# Mutating a nanobody against cytochrome c

The target is cytochrome c: MHVISWGLISLLSVSLYAAPSGETLFQGNCVTCHDYTKTLSAPAIKEIQARYKNVFQTKEAFVSFTVRWLNAPDAKRAILQDAVKKFELMPTIGVDQESLEAIAEFLYDGSF

The starting nanobody, with both chains numbered sequentially, is: QVKLQESGGGLVQPGGSLRLSCASSVPIDDLLSMGWYRQAPGKQRELVAGIYNNGLTDYADSVKGRFTISRDDAKNTVFLQMNSLTTEDTAVYYCNAGLISGINYLQYWGQGTQVTVSS

Modelled complex:
């Protein structure tokens, strides 16, 4: 006597994709040019963080300026004008506003 | 060399308003930033408000909603409108300018203007 199990509970593998972290977004969009510690084809992130923190007195200013820069790089408005002269103006990276904010917060909060 | 000249400080009653001005000896479009810091007796100098060359403004939490920074590029001048003043706003207010020159970040300071809020 085989009892037909009503255990047709489909294991629905619900893949919940959390929004990527700022670190993950940085690594996917930025790290090809921006190494964490070495200035090769673009300034190292450690240098960018230090020079930005010297200029911006609050996290809010740091993050907001970075997002505006990433949306529309402008040589006249660069913090690292020496880097723009050496490496040329950074291109836009074509990601949405929320992703740019996550990247900028990672740049502020990260340990490099 | 950037020279900064503050004006507009003075004595005002609580709830009153003042407008500070800071004239720059160079075009302010050539600066990274201008802003205001203040120092009360016995305290460290603190940011009050800043305005950057991309239009971004920044405010200390203690002044948000009461103070407004603005710039007039034609006059090479930055303003601080200070409303709803309290005795805690009593300080010397210093104009600051930031300049990027090559690899250097240079800061310039005015001589300061006294703001006193007292009944």
């Amino acid at each position: 006597m085989h009892v037909i199990s009503w255990g047709l509970i489909s294991l629905l593998s619900v893949s919940l994709y959390a929004a990527p972290s700022g670190e993950t977004l940085f690594q996917g969009n930025c790290v090809t040019c921006h190494d964490y510690t070495k200035t090769l084809s673009a300034p190292a992130i450690k240098e960018i963080q230090a020079r930005y923190k010297n200029v911006f007195q609050t996290k809010e200013a740091f993050v907001s300026f970075t997002v505006r820069w990433l949306n529309a790089p402008d040589a006249k408005r660069a913090i690292l004008q020496d880097a723009v002269k050496k490496f040329e103006l950074m291109p836009t990276i074509g990601v949405d506003q929320e992703s740019l904010e996550a990247i900028a917060e990672f740049l502020y909060d990260g340990s490099f | 060399q950037v020279k900064l000249q503050e004006s507009g400080g003075g004595l005002v009653q609580p709830g009153g308003s003042l407008r500070l001005s800071c004239a720059s000896s160079v075009p302010i479009d050539d600066l990274l930033s201008m802003g205001w810091y203040r120092q009360a007796p016995g305290k460290q100098r603190e940011l009050v408000a800043g305005i950057y060359n991309n239009g971004l403004t920044d405010y200390a939490d203690s002044v948000k909603g009461r103070f407004t920074i603005s710039r007039d590029d034609a006059k090479n001048t930055v303003f601080l409108q200070m409303n709803s003043l309290t005795t805690e706003d009593t300080a010397v207010y210093y104009c600051n300018a930031g300049l990027i020159s090559g690899i250097n970040y240079l800061q310039y300071w005015g001589q300061g203007t006294q703001v006193t809020v007292s009944s």

Every structure and binding outcome here comes from prediction, and nothing has been measured.

1. As a result of N to S at position 54, predicted affinity holds. In the starting design, which is the current lead, this CDR2 asparagine rests against the target's F65 and makes a backbone hydrogen bond to its R68. Serine loses the F65 contact but keeps the bond, so that bit of packing seems dispensable. The mutation is not kept.

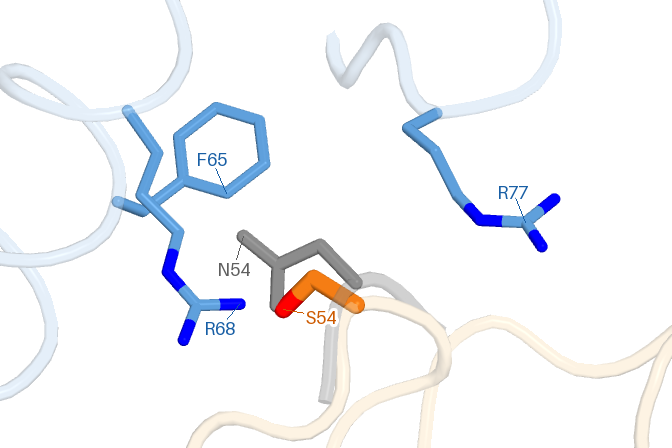
N to S at position 54, with the old side chain in gray, the new one in orange, and target residues F65, R68 and R77 in blue. In every panel, a dashed line is a polar contact in that particular model; the text goes by what most predictions agree on, which may be fewer bonds.

2. Combining L to Y at position 32 with Y to F at position 52 is likely a major setback. In the current lead, L32 of CDR1 lies against the target's V55 and I79, while Y52 of CDR2 meets its F56 and A61. The candidate cannot be placed reliably on the target. Tyrosine may be too bulky for the leucine's hydrophobic spot, though this pair alone cannot show which mutation is responsible. Both are dropped.

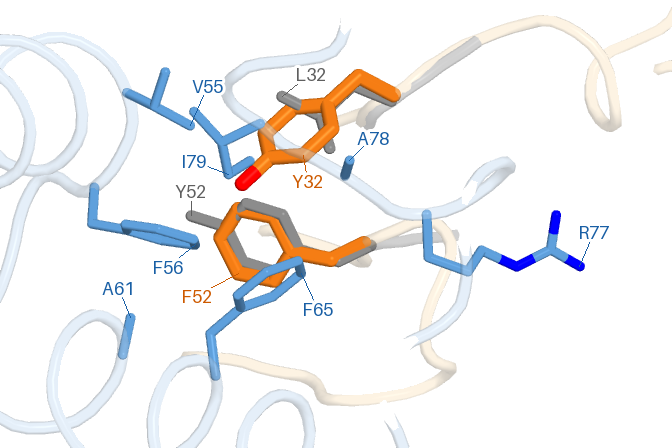
L to Y at position 32 and Y to F at position 52, overlaid on the lead's pose with target residues V55, F56, A61, F65, R77, A78 and I79.

3. If the binder is given G to Q at position 55, it will likely bind the target no differently. This CDR2 glycine only grazes the target's R68, and glutamine does the same. The longer polar side chain apparently finds no useful partner, and the current lead stays.

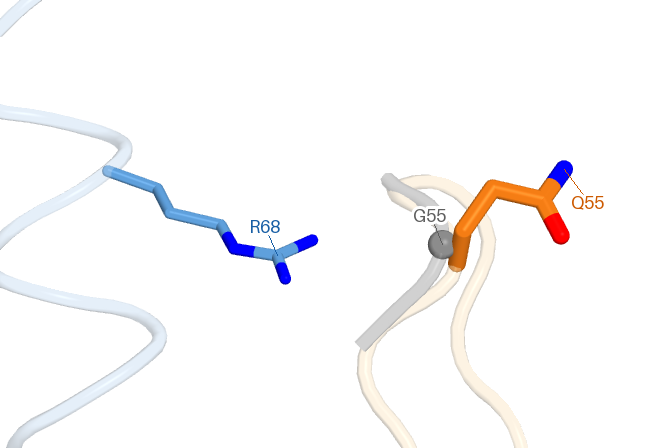
G to Q at position 55, beside the target's R68.

4. For predicted binding, G to S at position 102 is neutral. The CDR3 glycine brushes the target's R51, Q81 and D82, and serine brushes just R51 and D82. Such faint contacts probably contribute little either way, and glycine remains.

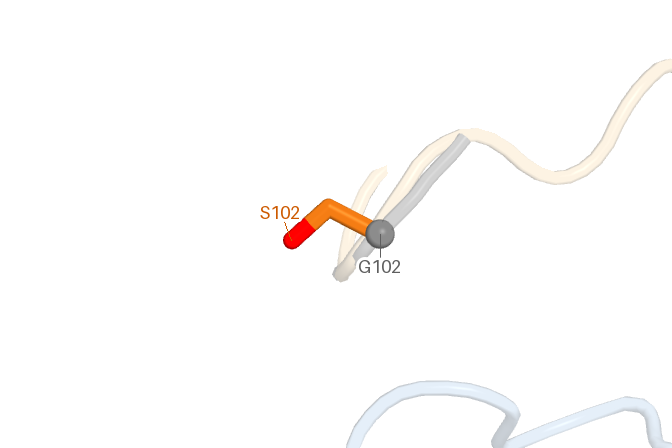
G to S at position 102, with no target residue near enough to draw.

5. All told, the candidate with Y to I at position 105 is predicted to bind more weakly. The CDR3 tyrosine lies against N54 and V55 on a target helix, and with isoleucine the binder has no dependable pose. Isoleucine is hydrophobic but shorter and branched, so the ring's reach or flat face may be what counts. Tyrosine stays.

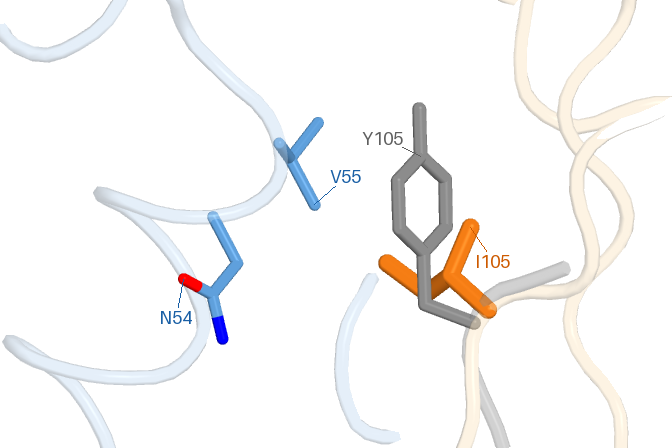
Y to I at position 105, with the target's N54 and V55.

6. With D to N at position 29, computed affinity is about unchanged. The CDR1 aspartate forms a salt bridge with the target's K76, whereas neutral asparagine makes only glancing contact with it. Salt bridges exposed to water often bring little net gain, which could explain the tolerance. The current lead keeps its aspartate.

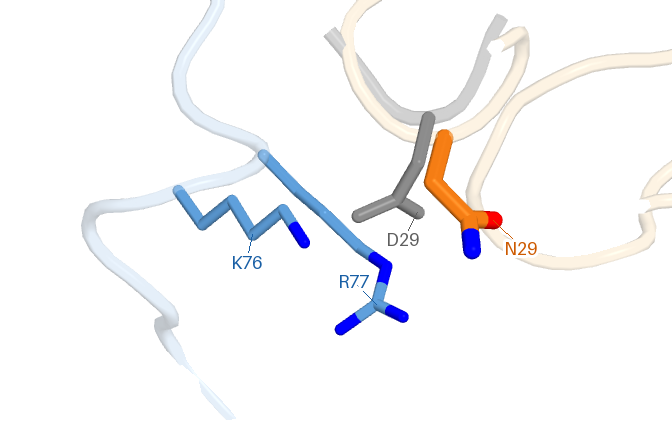
D to N at position 29, with the target's K76 and R77.

7. Pairing L to W at position 32 with D to T at position 58 is likely a large step backward. The binder's L32 normally sits on the target's V55 and I79, and its D58, in CDR2, hydrogen bonds to target T58 while touching both that residue and A61. No convincing complex emerges for the candidate. Tryptophan could crowd the first site, or threonine could undo the bond at the second. Neither is kept.

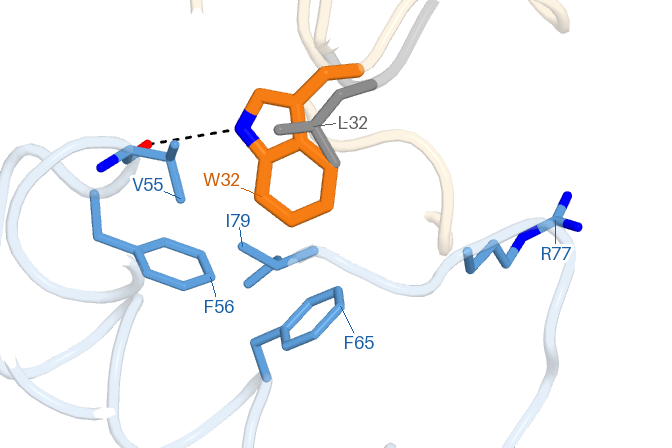
L to W at position 32, with target residues V55, F56, F65, R77 and I79.

8. Given L to P at position 32 and Y to D at position 105, the binder is expected to bind far worse. Both original residues touch the target's V55, with L32 also reaching target I79 and Y105 target N54. The candidate's placement becomes uncertain. Proline constrains the backbone and aspartate puts a charge beside a nonpolar surface, so either could spoil this patch. The current lead stands.

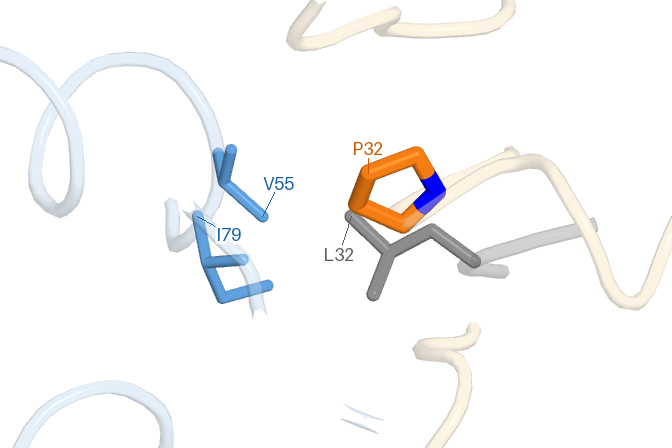
L to P at position 32, with the target's V55 and I79.

9. For modelled binding, D to G at position 30 together with I to M at position 100 is strongly detrimental. The binder's D30, in CDR1, has no consistent target contact, while I100, in CDR3, leans on the target's Q81. The candidate has no trustworthy pose, and those contacts do little to explain so large a loss. Glycine might loosen its loop, or flexible methionine might fit less snugly. Both are discarded.

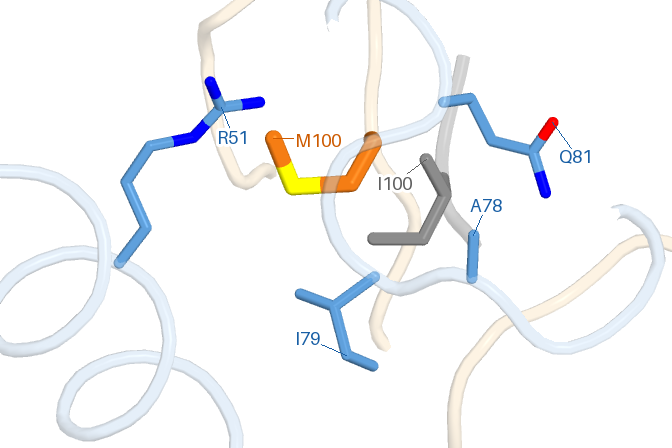
I to M at position 100, with target residues R51, A78, I79 and Q81.

10. Overall, the candidate with N to S at position 53 is predicted to bind about as well as the current lead. Either residue at this CDR2 position rests against the target's R77 and makes a backbone hydrogen bond to it. That interaction seems to depend more on where the loop sits than on which small polar side chain it carries. Asparagine is retained.

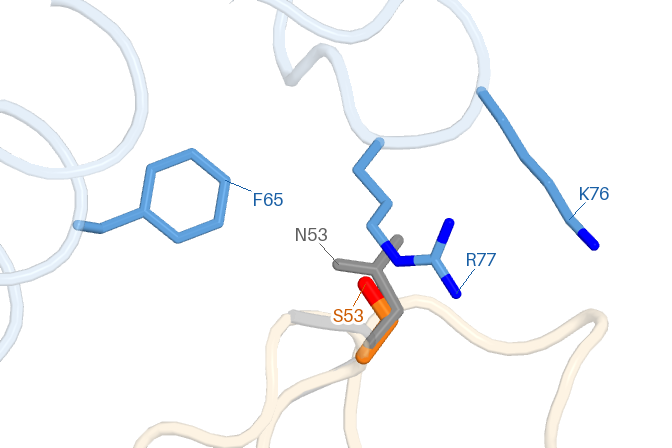
N to S at position 53, with the target's F65, K76 and R77.

11. As a result of Y to S at position 105, predicted affinity decreases. Serine removes the ring that covers the target's N54 and V55, and the binder no longer settles into a clear position. Neither a small hydroxyl-bearing residue nor the earlier isoleucine substitutes for tyrosine, which suggests that its broad aromatic surface matters. The current lead is unchanged.

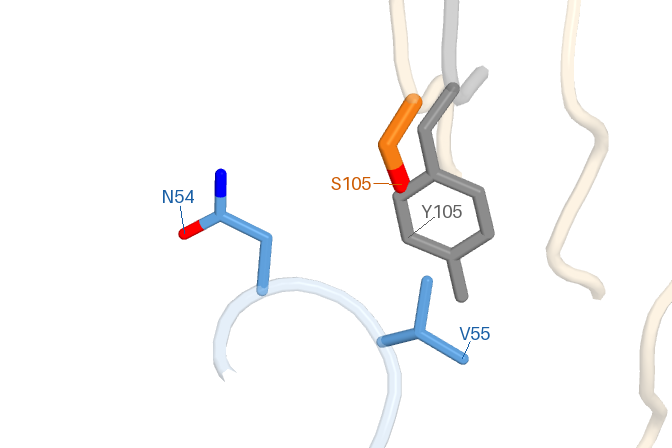
Y to S at position 105, with the target's N54 and V55.

12. L to R at position 32 plus I to L at position 103 is likely a severe setback. In the current lead, L32 contacts the target's V55 and I79, and I103 of CDR3 contacts its D82. The candidate yields no reliable arrangement. Burying a charged arginine against hydrophobic residues is a plausible cause, and every candidate that replaces L32 fares badly, though always with a second mutation present. The pair is set aside.

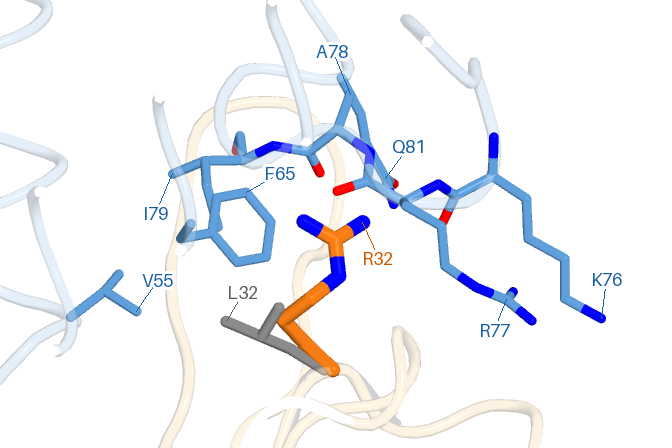
L to R at position 32, overlaid on the lead's pose with target residues V55, F65, K76, R77, A78, I79 and Q81.

13. If the binder receives D to E at position 29 and I to T at position 103, it is expected to bind much worse. The lead's D29 pairs with the target's K76 and its I103 rests on target D82, but the candidate's pose is too uncertain to read. Glutamate keeps the charge at a longer reach, and threonine is smaller and more polar than isoleucine. The contacts do not explain why such modest changes cost so much. Neither goes forward.

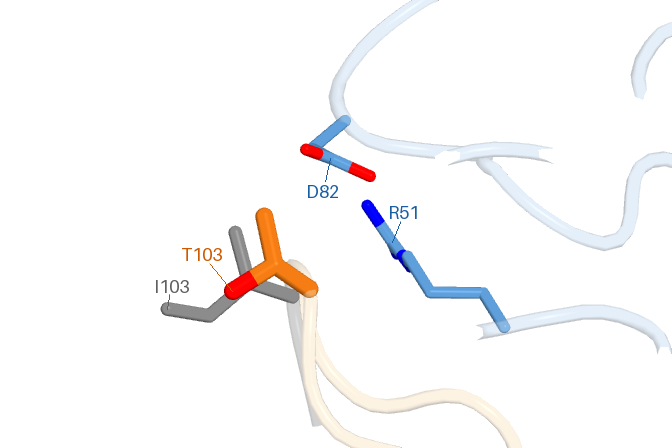
I to T at position 103, overlaid on the lead's pose with the target's R51 and D82.

14. For predicted binding, L to D at position 56 with I to W at position 103 is highly detrimental. The CDR2 leucine lies along a target helix, touching A61, S64, F65 and R68, while the binder's I103 meets target D82. The candidate finds no well-defined position. Aspartate may be costly to bury beside F65, and tryptophan may be too large for its site. The current lead stays.

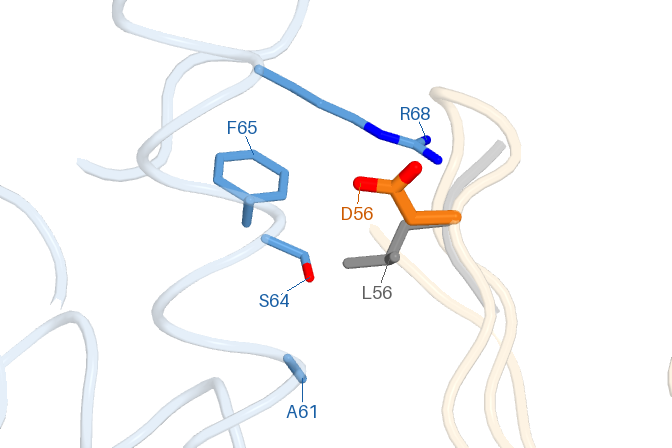
L to D at position 56, overlaid on the lead's pose with target residues A61, S64, F65 and R68.

15. All told, the candidate with Y to F at position 52 and D to E at position 58 is predicted to bind more strongly. Phenylalanine keeps the contact with target F56 and gives up the one with A61. Glutamate preserves aspartate's hydrogen bond to target T58 and its contact with A61, and now also lies against Q57 and hydrogen bonds to the backbone of Q57 and T58. Its extra carbon probably brings the carboxylate within reach of that target loop, although neither mutation is tested alone. This candidate becomes the current lead.

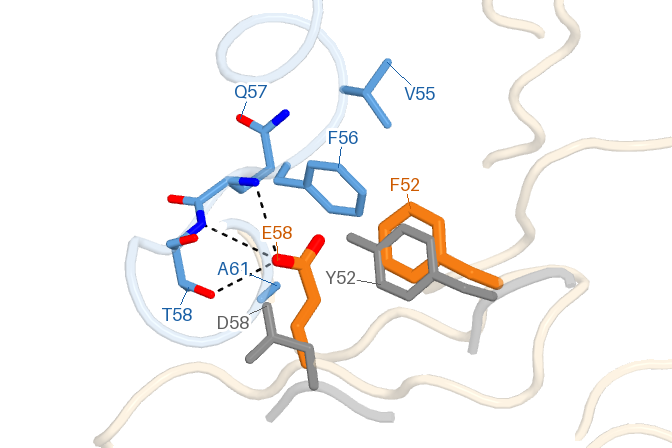
Y to F at position 52 and D to E at position 58, with target residues V55, F56, Q57, T58 and A61.

16. As a result of L to A at position 56 and I to P at position 103, computed affinity increases. Both sites lose contact: alanine keeps the target's S64 and F65 but not A61 or R68, and proline only skims target R51 and D82, where isoleucine pressed on D82. Elsewhere, the binder gains salt bridges from D29 to target R77 and from D30 to target K76, and its L32 reaches target F65. A smaller side chain and a stiffer CDR3 may let the binder seat differently, but their effects cannot be separated. Both join the current lead.

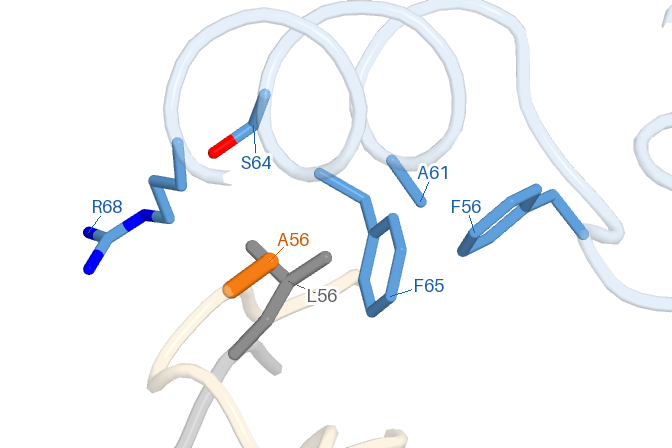
L to A at position 56, with target residues F56, A61, S64, F65 and R68.

17. T to L at position 57 is likely an improvement. This CDR2 residue hardly meets the target's A61 before or after, so its own contacts do not explain the gain. Nearby, the binder's F52 picks up target V55, and its E58 now nestles against target T58. Leucine may act indirectly by adjusting the loop that carries them. The mutation is kept.

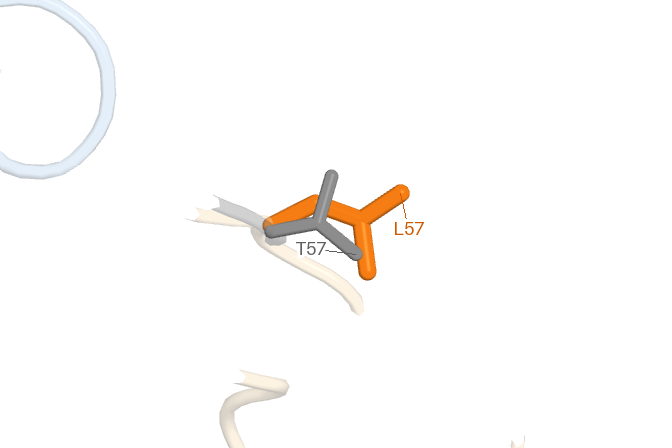
T to L at position 57, with no target residue near enough to draw.

The best design overall carries Y to F at position 52, L to A at position 56, T to L at position 57, D to E at position 58 and I to P at position 103. It is predicted to bind far better than the starting nanobody, and its interface is modelled with confidence.

Its sequence is: QVKLQESGGGLVQPGGSLRLSCASSVPIDDLLSMGWYRQAPGKQRELVAGIFNNGALEYADSVKGRFTISRDDAKNTVFLQMNSLTTEDTAVYYCNAGLISGPNYLQYWGQGTQVTVSS

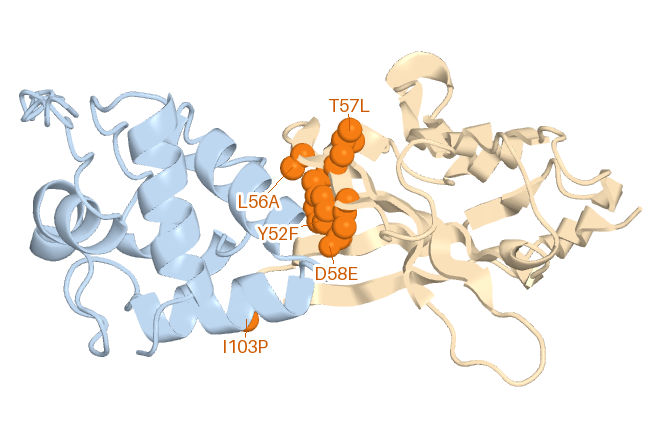
The whole final complex, with the target in pale blue, the binder in pale orange and the side chains that differ from the start as orange spheres.

So what does this target want from a binder? The predictions favor hydrophobic cover for the target's V55, F56, F65 and I79, supplied by leucine at binder position 32 and phenylalanine at 52, with tyrosine at 105 also lying on V55. They favor glutamate at 58, introduced along with F52, to hydrogen bond with the target's Q57 and T58 loop, which the framework residue L47 also touches. A small nonpolar alanine at 56 works in combination with proline at 103, which ends up against target D82, and leucine at 57 seems to help indirectly.

Around that core, the binder's N53 and N54 make backbone hydrogen bonds to the target's R77 and R68, and each tolerates serine in the starting design. The binder's I100 covers target I79 and Q81. Its acidic D29 and D30 face the target's basic K76 and R77 patch, though the charge at 29 is dispensable in the starting design.

The predictions argue against trading the ring at 105 for a smaller side chain. Less certainly, since the evidence comes from paired mutations, they also argue against aromatic, charged or proline replacements for L32, an acid at 56, and changing D30 and I100 together. They favor the fit of the whole interface, even when an individual side chain gives up some contact.